Student: A lone tryptophan sits on a beta strand in the binding site of our target, the cyanobacterial small ribosomal subunit protein bS6.

The target sequence is: MTNTYEMMFVLRPDLTQEQVNGQMRKYRDFLKENGAEKVSLEVWGKRRLAYPIQKFQEGIYILTYYTGDGSQVASIERDMRLGEEVLRYLTIKLDSDFDFEEKDIPSAPSTASESPIELPTPAAADSSPTEESSEEEVEVEETETPVEA

The starting binder is this nanobody: EVQLVESGGGLVQPGGSLRLSCAASGFSFSIFAMSWVRQAPGKGLEWVATIKAKDGTTYYVDSVKGRFTISRDNAKKSLYLQMNSLRAEDTAVYYCARLVNIAIVLGNLGMYFHRGQGTLVTVSS

Predicted complex (target, then binder):
């Protein structure tokens, strides 16, 4: 039967809006061609990484939902590994009754939210003198309770 | 464009009550778990309450159990926090937050939630 998947993938922060939209269309089309009936992608914004990747400190996070039988997961992750634009990806399987709506990907550039909403906690909340001059030091990583999972 | 707009904060005396609201737009509100988190002066974010999308199950941090009630109205795309018996230590900026399932699985809200700009609650004589 069909399952629903949630994937977050992270693009290089130096991409233009056109390039971001292009990546979103690429992976939407990839999923559709590989049997997904519904696909939704949403720009979550530019956010700090829990640890640097290729020396980038930030990435553009894309929230993705798609339906499929599970074979799409390995295929899209492999394709993302080959692309230079994707820094990270993570997929989980959801209960089959998670009913999302497909979203259109903008054809006109929209730098969507570059993060007006952002940053949960502050590097700033933790004011230590030297390091915190940079303020954006991300305490968040510490909350990643390790569930190991 | 996802937006979360909190309101309802203000100055209130100890023992008083306030009801916070959060208006959501730009996403399918009804399918996401939603939370209230707060940040007291000089402290980091503290999770306060969560309400799940599917079955409406609610969870609270121990310090607010029995005093605060989280609720949602999917038709109005709104999240609420009823705060009763307020105490000085409840003074904080309160944020409405959209959670994704990855954040729940990892036990880490870090990069995996949206929040609004917050609404200030001050509990003082």
């Amino acid at each position: 039967m069909t399952n629903t998947y949630e994937m977050m993938f992270v693009l290089r922060p130096d991409l233009t809006q056109e390039q971001v939209n292009g990546q979103m269309r690429k992976y939407r089309d990839f999923l559709k061609e590989n049997g997904a009936e519904k696909v939704s992608l949403e720009v979550w914004g530019k956010r700090r990484l829990a640890y640097p990747i290729q020396k980038f400190q930030e990435g553009i996070y894309i929230l993705t939902y798609y339906t499929g039988d599970g074979s799409q997961v390995a295929s899209i992750e492999r394709d993302m590994r080959l692309g230079e634009e994707v820094l990270r990806y993570l997929t989980i399987k959801l209960d089959s009754d998670f009913d999302f709506e497909e979203k259109d990907i903008p054809s006109a550039p929209s730098t969507a939210s570059e993060s007006p909403i952002e940053l949960p906690t502050p590097a700033a909340a933790d004011s230590s003198p030297t390091e915190e001059s940079s303020e954006e030091e991300v305490e968040v990583e510490e909350t990643e309770t390790p569930v190991e999972a | 464009e996802v937006q979360l707009v909190e309101s309802g904060g203000g100055l209130v005396q100890p023992g008083g009550s306030l009801r916070l609201s959060c208006a959501a737009s730009g996403f399918s509100f009804s399918i996401f778990a939603m939370s209230w988190v707060r940040q007291a002066p000089g402290k980091g974010l503290e999770w306060v309450a969560t309400i799940k999308a599917k079955d409406g199950t609610t969870y609270y941090v121990d310090s607010v159990k029995g005093r605060f009630t989280i609720s949602r109205d999917n038709a109005k795309k709104s999240l609420y926090l009823q705060m009763n018996s307020l105490r000085a230590e409840d003074t904080a900026v309160y944020y409405c937050a959209r959670l994704v399932n990855i954040a729940i699985v990892l036990g880490n809200l870090g990069m995996y939630f949206h929040r609004g700009q917050g609404t200030l609650v001050t509990v003082s004589s």

How should I read the designs?

Tutor: Structures and binding outcomes alike are computer predictions, not measurements. Numbering is sequential along each chain, with no antibody scheme. Every mutation is in the binder, and each design is compared with the current lead, initially the starting nanobody.

Student: Would R98Y+N101V make a stronger or weaker binder?

Tutor: Much weaker, by prediction. In CDR3, R98 forms a salt bridge with target E42 and rests against target W44, while N101 hydrogen bonds to target E6. The replacements remove a charge and an amide, but the variant cannot be placed reliably, and neither mutation can be blamed alone.

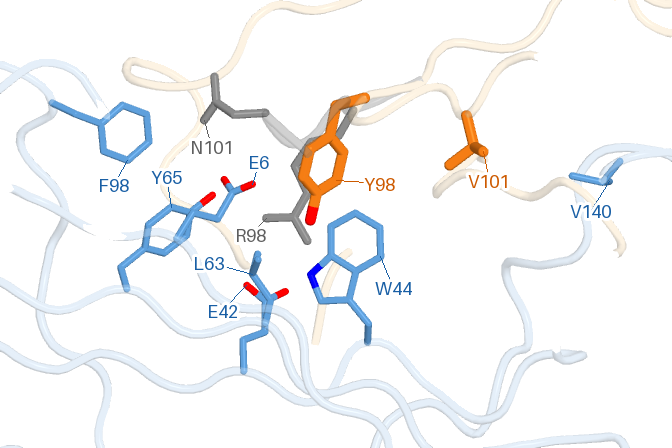
R98Y+N101V on the earlier pose near target E6, E42 and W44, with old side chains gray, new ones orange and target residues blue. Only one of the repeated predictions is pictured each time, with dashes for its possible hydrogen bonds; the discussion ignores those that don't recur across predictions.

Student: Tell me whether Y112H affects binding.

Tutor: It seems to: predicted binding weakens. This CDR3 tyrosine lies against target M8 and Y61. Histidine keeps Y61 but trades M8 for W44, and binder M111 loses its backbone hydrogen bond to target R47 as the pose shifts.

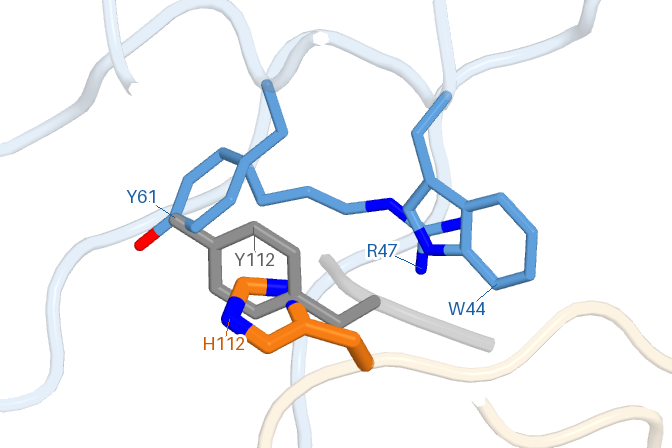
Y112H near target W44, R47 and Y61, with the old binder overlaid on the new pose.

Student: Is V100Y harmful or helpful to the complex?

Tutor: Very harmful, the model suggests. V100 in CDR3 nestles against target W44 and L63. Tyrosine yields no dependable pose, perhaps because its ring is too large for that space.

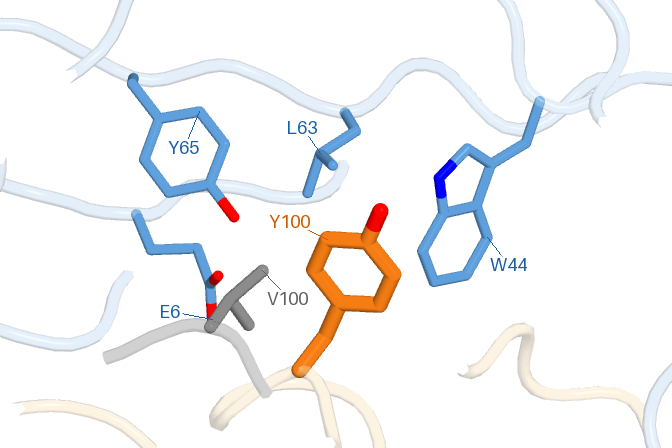
V100Y beside target W44, L63 and Y65.

Student: How does V100P alter the interaction?

Tutor: The predicted interaction is enhanced, and this becomes the current lead. Proline keeps target W44 and L63 and also reaches M8, although binder M111 loses its backbone bond to target R47. The compact ring probably suits this hydrophobic patch and may steady the loop.

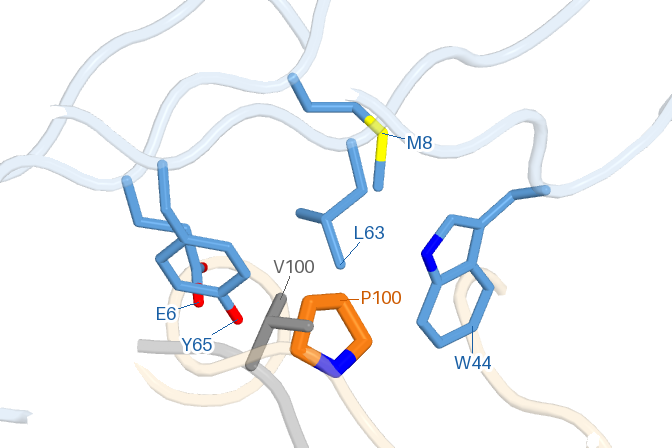
V100P among target M8, W44 and L63.

Student: What is the expected effect of R98G?

Tutor: It is expected to diminish binding sharply. Glycine gives up both the salt bridge to target E42 and the packing on W44. The disturbance appears to spread, since binder P100 leaves target M8 and binder N101 loses its side-chain hydrogen bond to target E6.

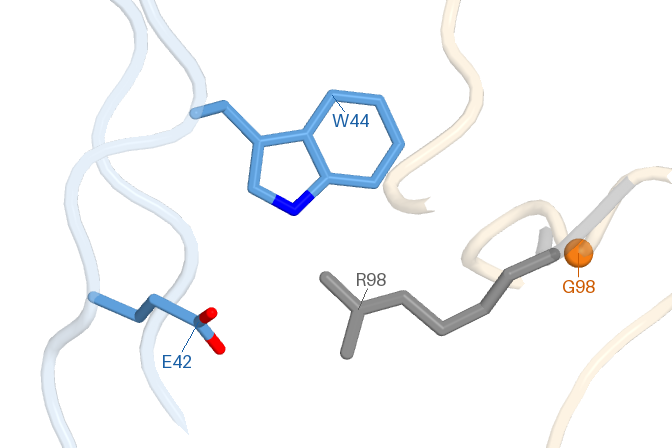
R98G beside target E42 and W44.

Student: Does R98Y+I102T improve affinity?

Tutor: No, predicted affinity drops. Tyrosine finds no stable contact to replace those of arginine. In CDR3, T102 retains most of isoleucine's packing, including target M8, L90 and I92, and adds a hydrogen bond to E6. Losing arginine plausibly explains the drop, but threonine's own effect is not isolated.

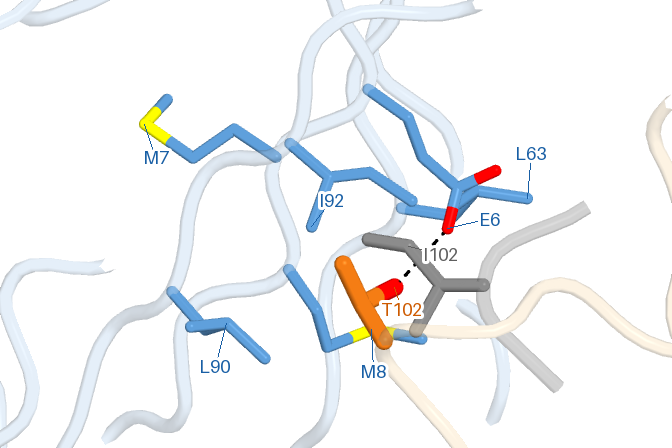
I102T among target E6, M8, L90 and I92.

Student: With N101Y, would you call the binder stronger or weaker?

Tutor: Weaker, as modelled. Tyrosine keeps the backbone bond to target E6 and the contact with L94, and it reaches F98. It forfeits asparagine's side-chain hydrogen bond to E6, which the added packing apparently cannot replace.

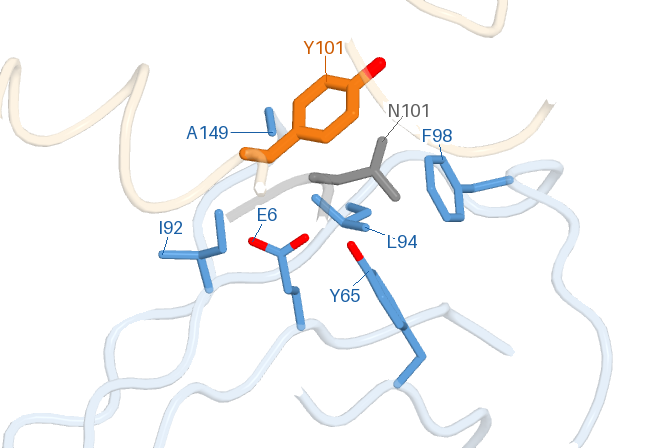
N101Y near target E6, L94 and F98.

Student: Does H114E affect how the nanobody binds?

Tutor: It doesn't appear to in the predictions, so histidine stays. This CDR3 residue leaves target W44 and, as glutamate, sits near the similarly charged E42. Meanwhile binder Y112 gains a backbone hydrogen bond to target R47, which may compensate.

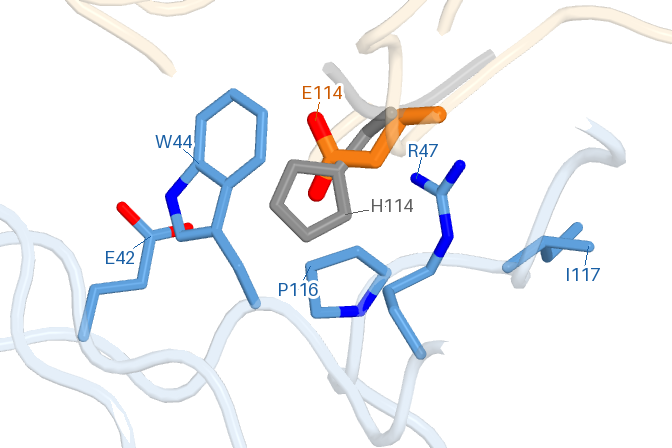
H114E near target E42, W44 and R47.

Student: Does F113P help or harm the complex?

Tutor: It is predicted to harm it. This CDR3 position moves from target L119 to W44, while binder F32 and R98 lose their hold on that tryptophan. Proline may bend the loop unfavorably here.

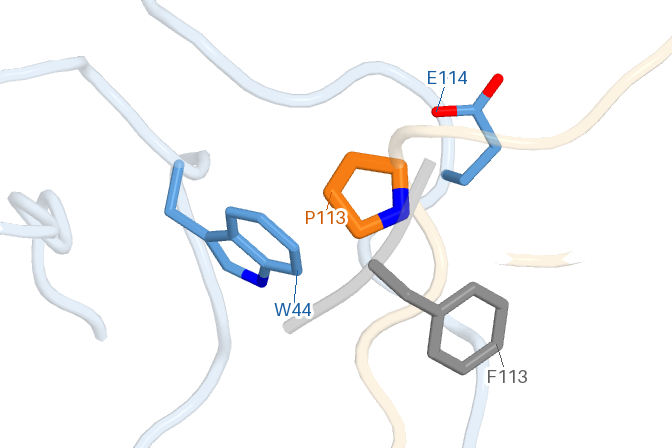
F113P near target W44 and E114, with the old binder overlaid on the new pose.

Student: State how K54G+M111F alters the interaction.

Tutor: The computed interaction is enhanced, making this the current lead. In CDR2, glycine surrenders lysine's salt bridge to target D95. In CDR3, methionine touches only target Y61, whereas phenylalanine also reaches M8 and R47. The ring may fill that surface better, though the gain belongs to the pair.

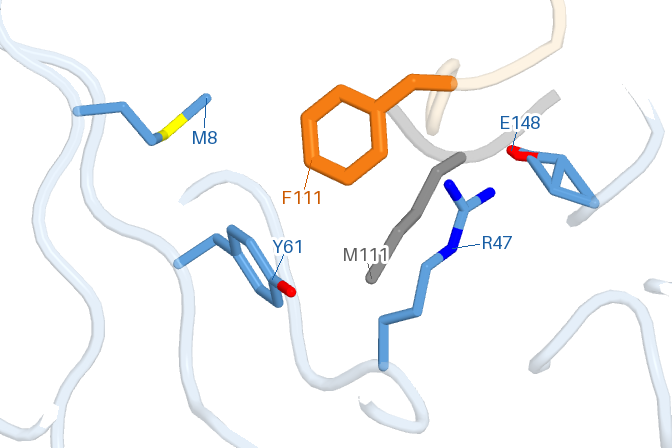
M111F near target M8, R47 and Y61, with the old binder overlaid on the new pose.

Student: Is affinity improved by F32Q+Y112R?

Tutor: No, modelled affinity falls, and the nanobody sits differently. In CDR1, F32 covers target W44, L63 and Y65, while glutamine only hydrogen bonds to Y65. Binder R112 gains a salt bridge to target E118 but lies near the positive R47. Lost aromatic packing, repulsion or both could be responsible.

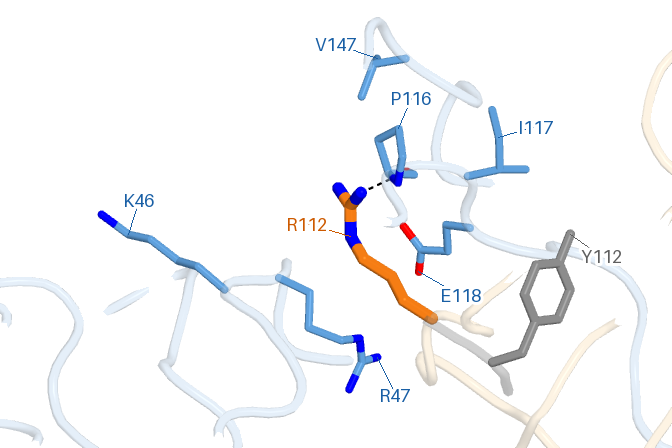
Y112R near target R47 and E118, with the old binder overlaid on the new pose.

Student: If G54T is made, is the binder stronger or weaker?

Tutor: Weaker, according to the prediction. Glycine only grazes target S96 and F98. Threonine presses against D95 and F98, but binder I31 loses contact with target L94 and F100. A branched side chain here may nudge CDR1 away.

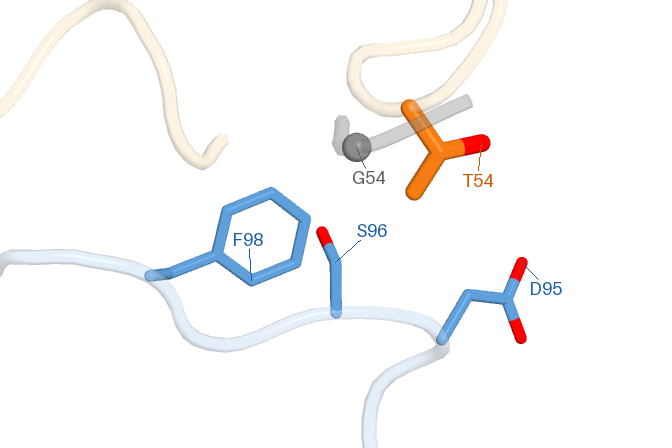
G54T beside target D95, S96 and F98.

Student: Tell me whether Y59L+P100G changes binding.

Tutor: It seems to: computed binding weakens greatly. Position 59 in CDR2 has no lasting target contact with either residue. Glycine at 100 merely skims target W44 and L63 and no longer reaches M8. Removing proline's bulk and rigidity is the likelier cause, though Y59L could contribute.

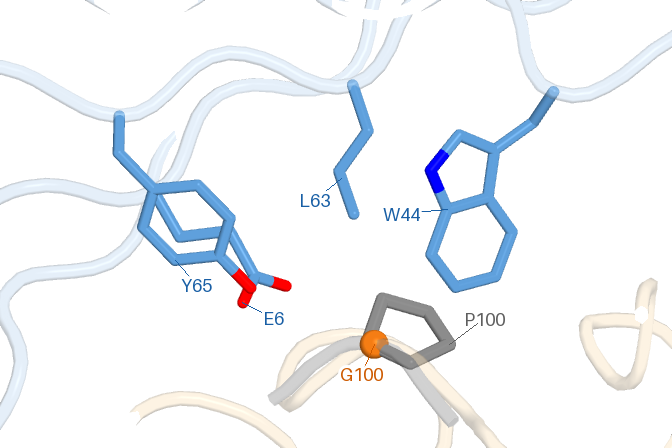
P100G near target W44 and L63, with the old binder overlaid on the new pose.

Student: Is F113D harmful or helpful?

Tutor: Helpful in the model, and it joins the current lead. Phenylalanine touches target W44, G45, R47, Y61 and L119, while aspartate keeps only W44. Binder F111 gains contact with that tryptophan as binder H114 loses it. These contacts don't clearly explain the improvement.

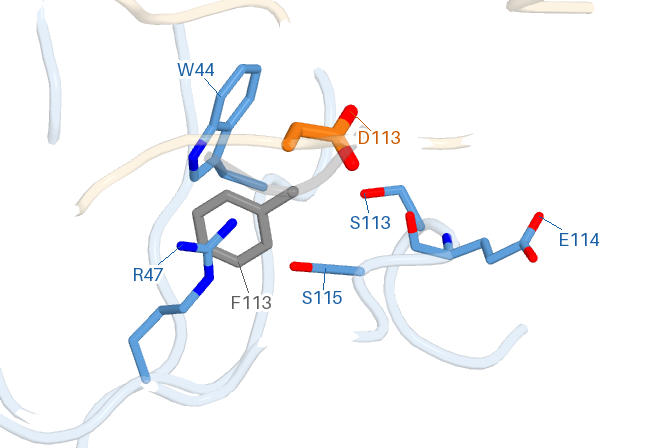
F113D near target W44 and R47, with the old binder overlaid on the new pose.

Student: Briefly, what should I expect from F27N+S30F?

Tutor: It is expected to diminish binding. In CDR1, N27 gains a hydrogen bond to target E101 where phenylalanine has no firm contact, and position 30 just brushes target F98 either way. However, binder S28 loses its packing on target F100 and its bond to the E101 backbone, possibly a poor exchange.

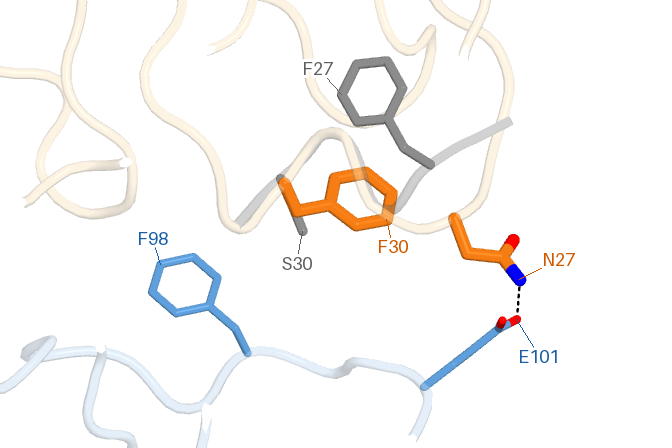
F27N+S30F near target F98 and E101, with the old binder overlaid on the new pose.

Student: Does I102L improve affinity?

Tutor: No, predicted affinity is steady, so isoleucine stays. Leucine keeps the backbone bond to target E6 and the contacts with M8 and I92, trading packing on L90 for E6. Either aliphatic shape seems acceptable.

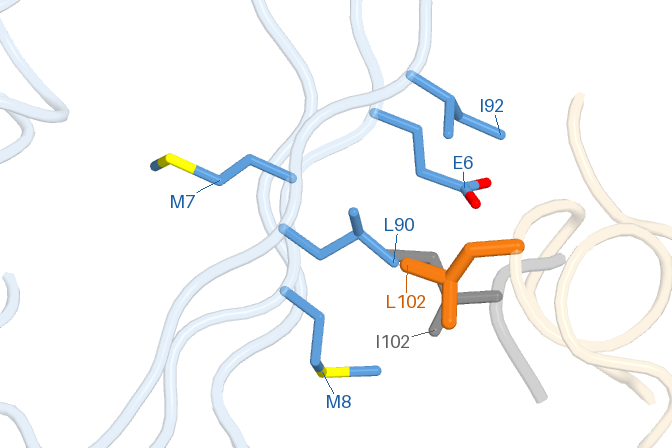
I102L among target E6, M8, L90 and I92.

Student: Which design is best overall?

Tutor: The one carrying K54G+V100P+M111F+F113D, predicted to bind far better than the start, with a confidently modelled interface.

Its sequence is: EVQLVESGGGLVQPGGSLRLSCAASGFSFSIFAMSWVRQAPGKGLEWVATIKAGDGTTYYVDSVKGRFTISRDNAKKSLYLQMNSLRAEDTAVYYCARLPNIAIVLGNLGFYDHRGQGTLVTVSS

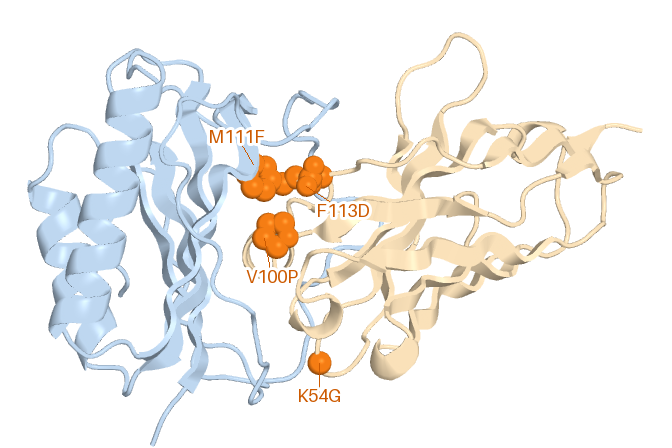
The final complex, with the target pale blue, the binder pale orange and side chains that differ from the start as orange spheres.

Student: What does this target want from a binder?

Tutor: The predictions favor close hydrophobic cover of the target's strands around M8, W44, Y61 and L63. On the binder, that means compact proline at 100, isoleucine or leucine at 102, and probably phenylalanine at 32 and 111, though those two are only changed alongside other mutations. They also favor polar anchors for the target's glutamates, with binder R98 facing E42 and binder N101 facing E6. Aspartate is preferred at 113, tyrosine over histidine at 112, and glycine over threonine at 54.

The predictions argue against removing R98, placing tyrosine at 100 or 101 or proline at 113, and probably against glycine at 100. They also discourage new contacts at the edge of the site that come at the cost of those made by binder S28 and I31.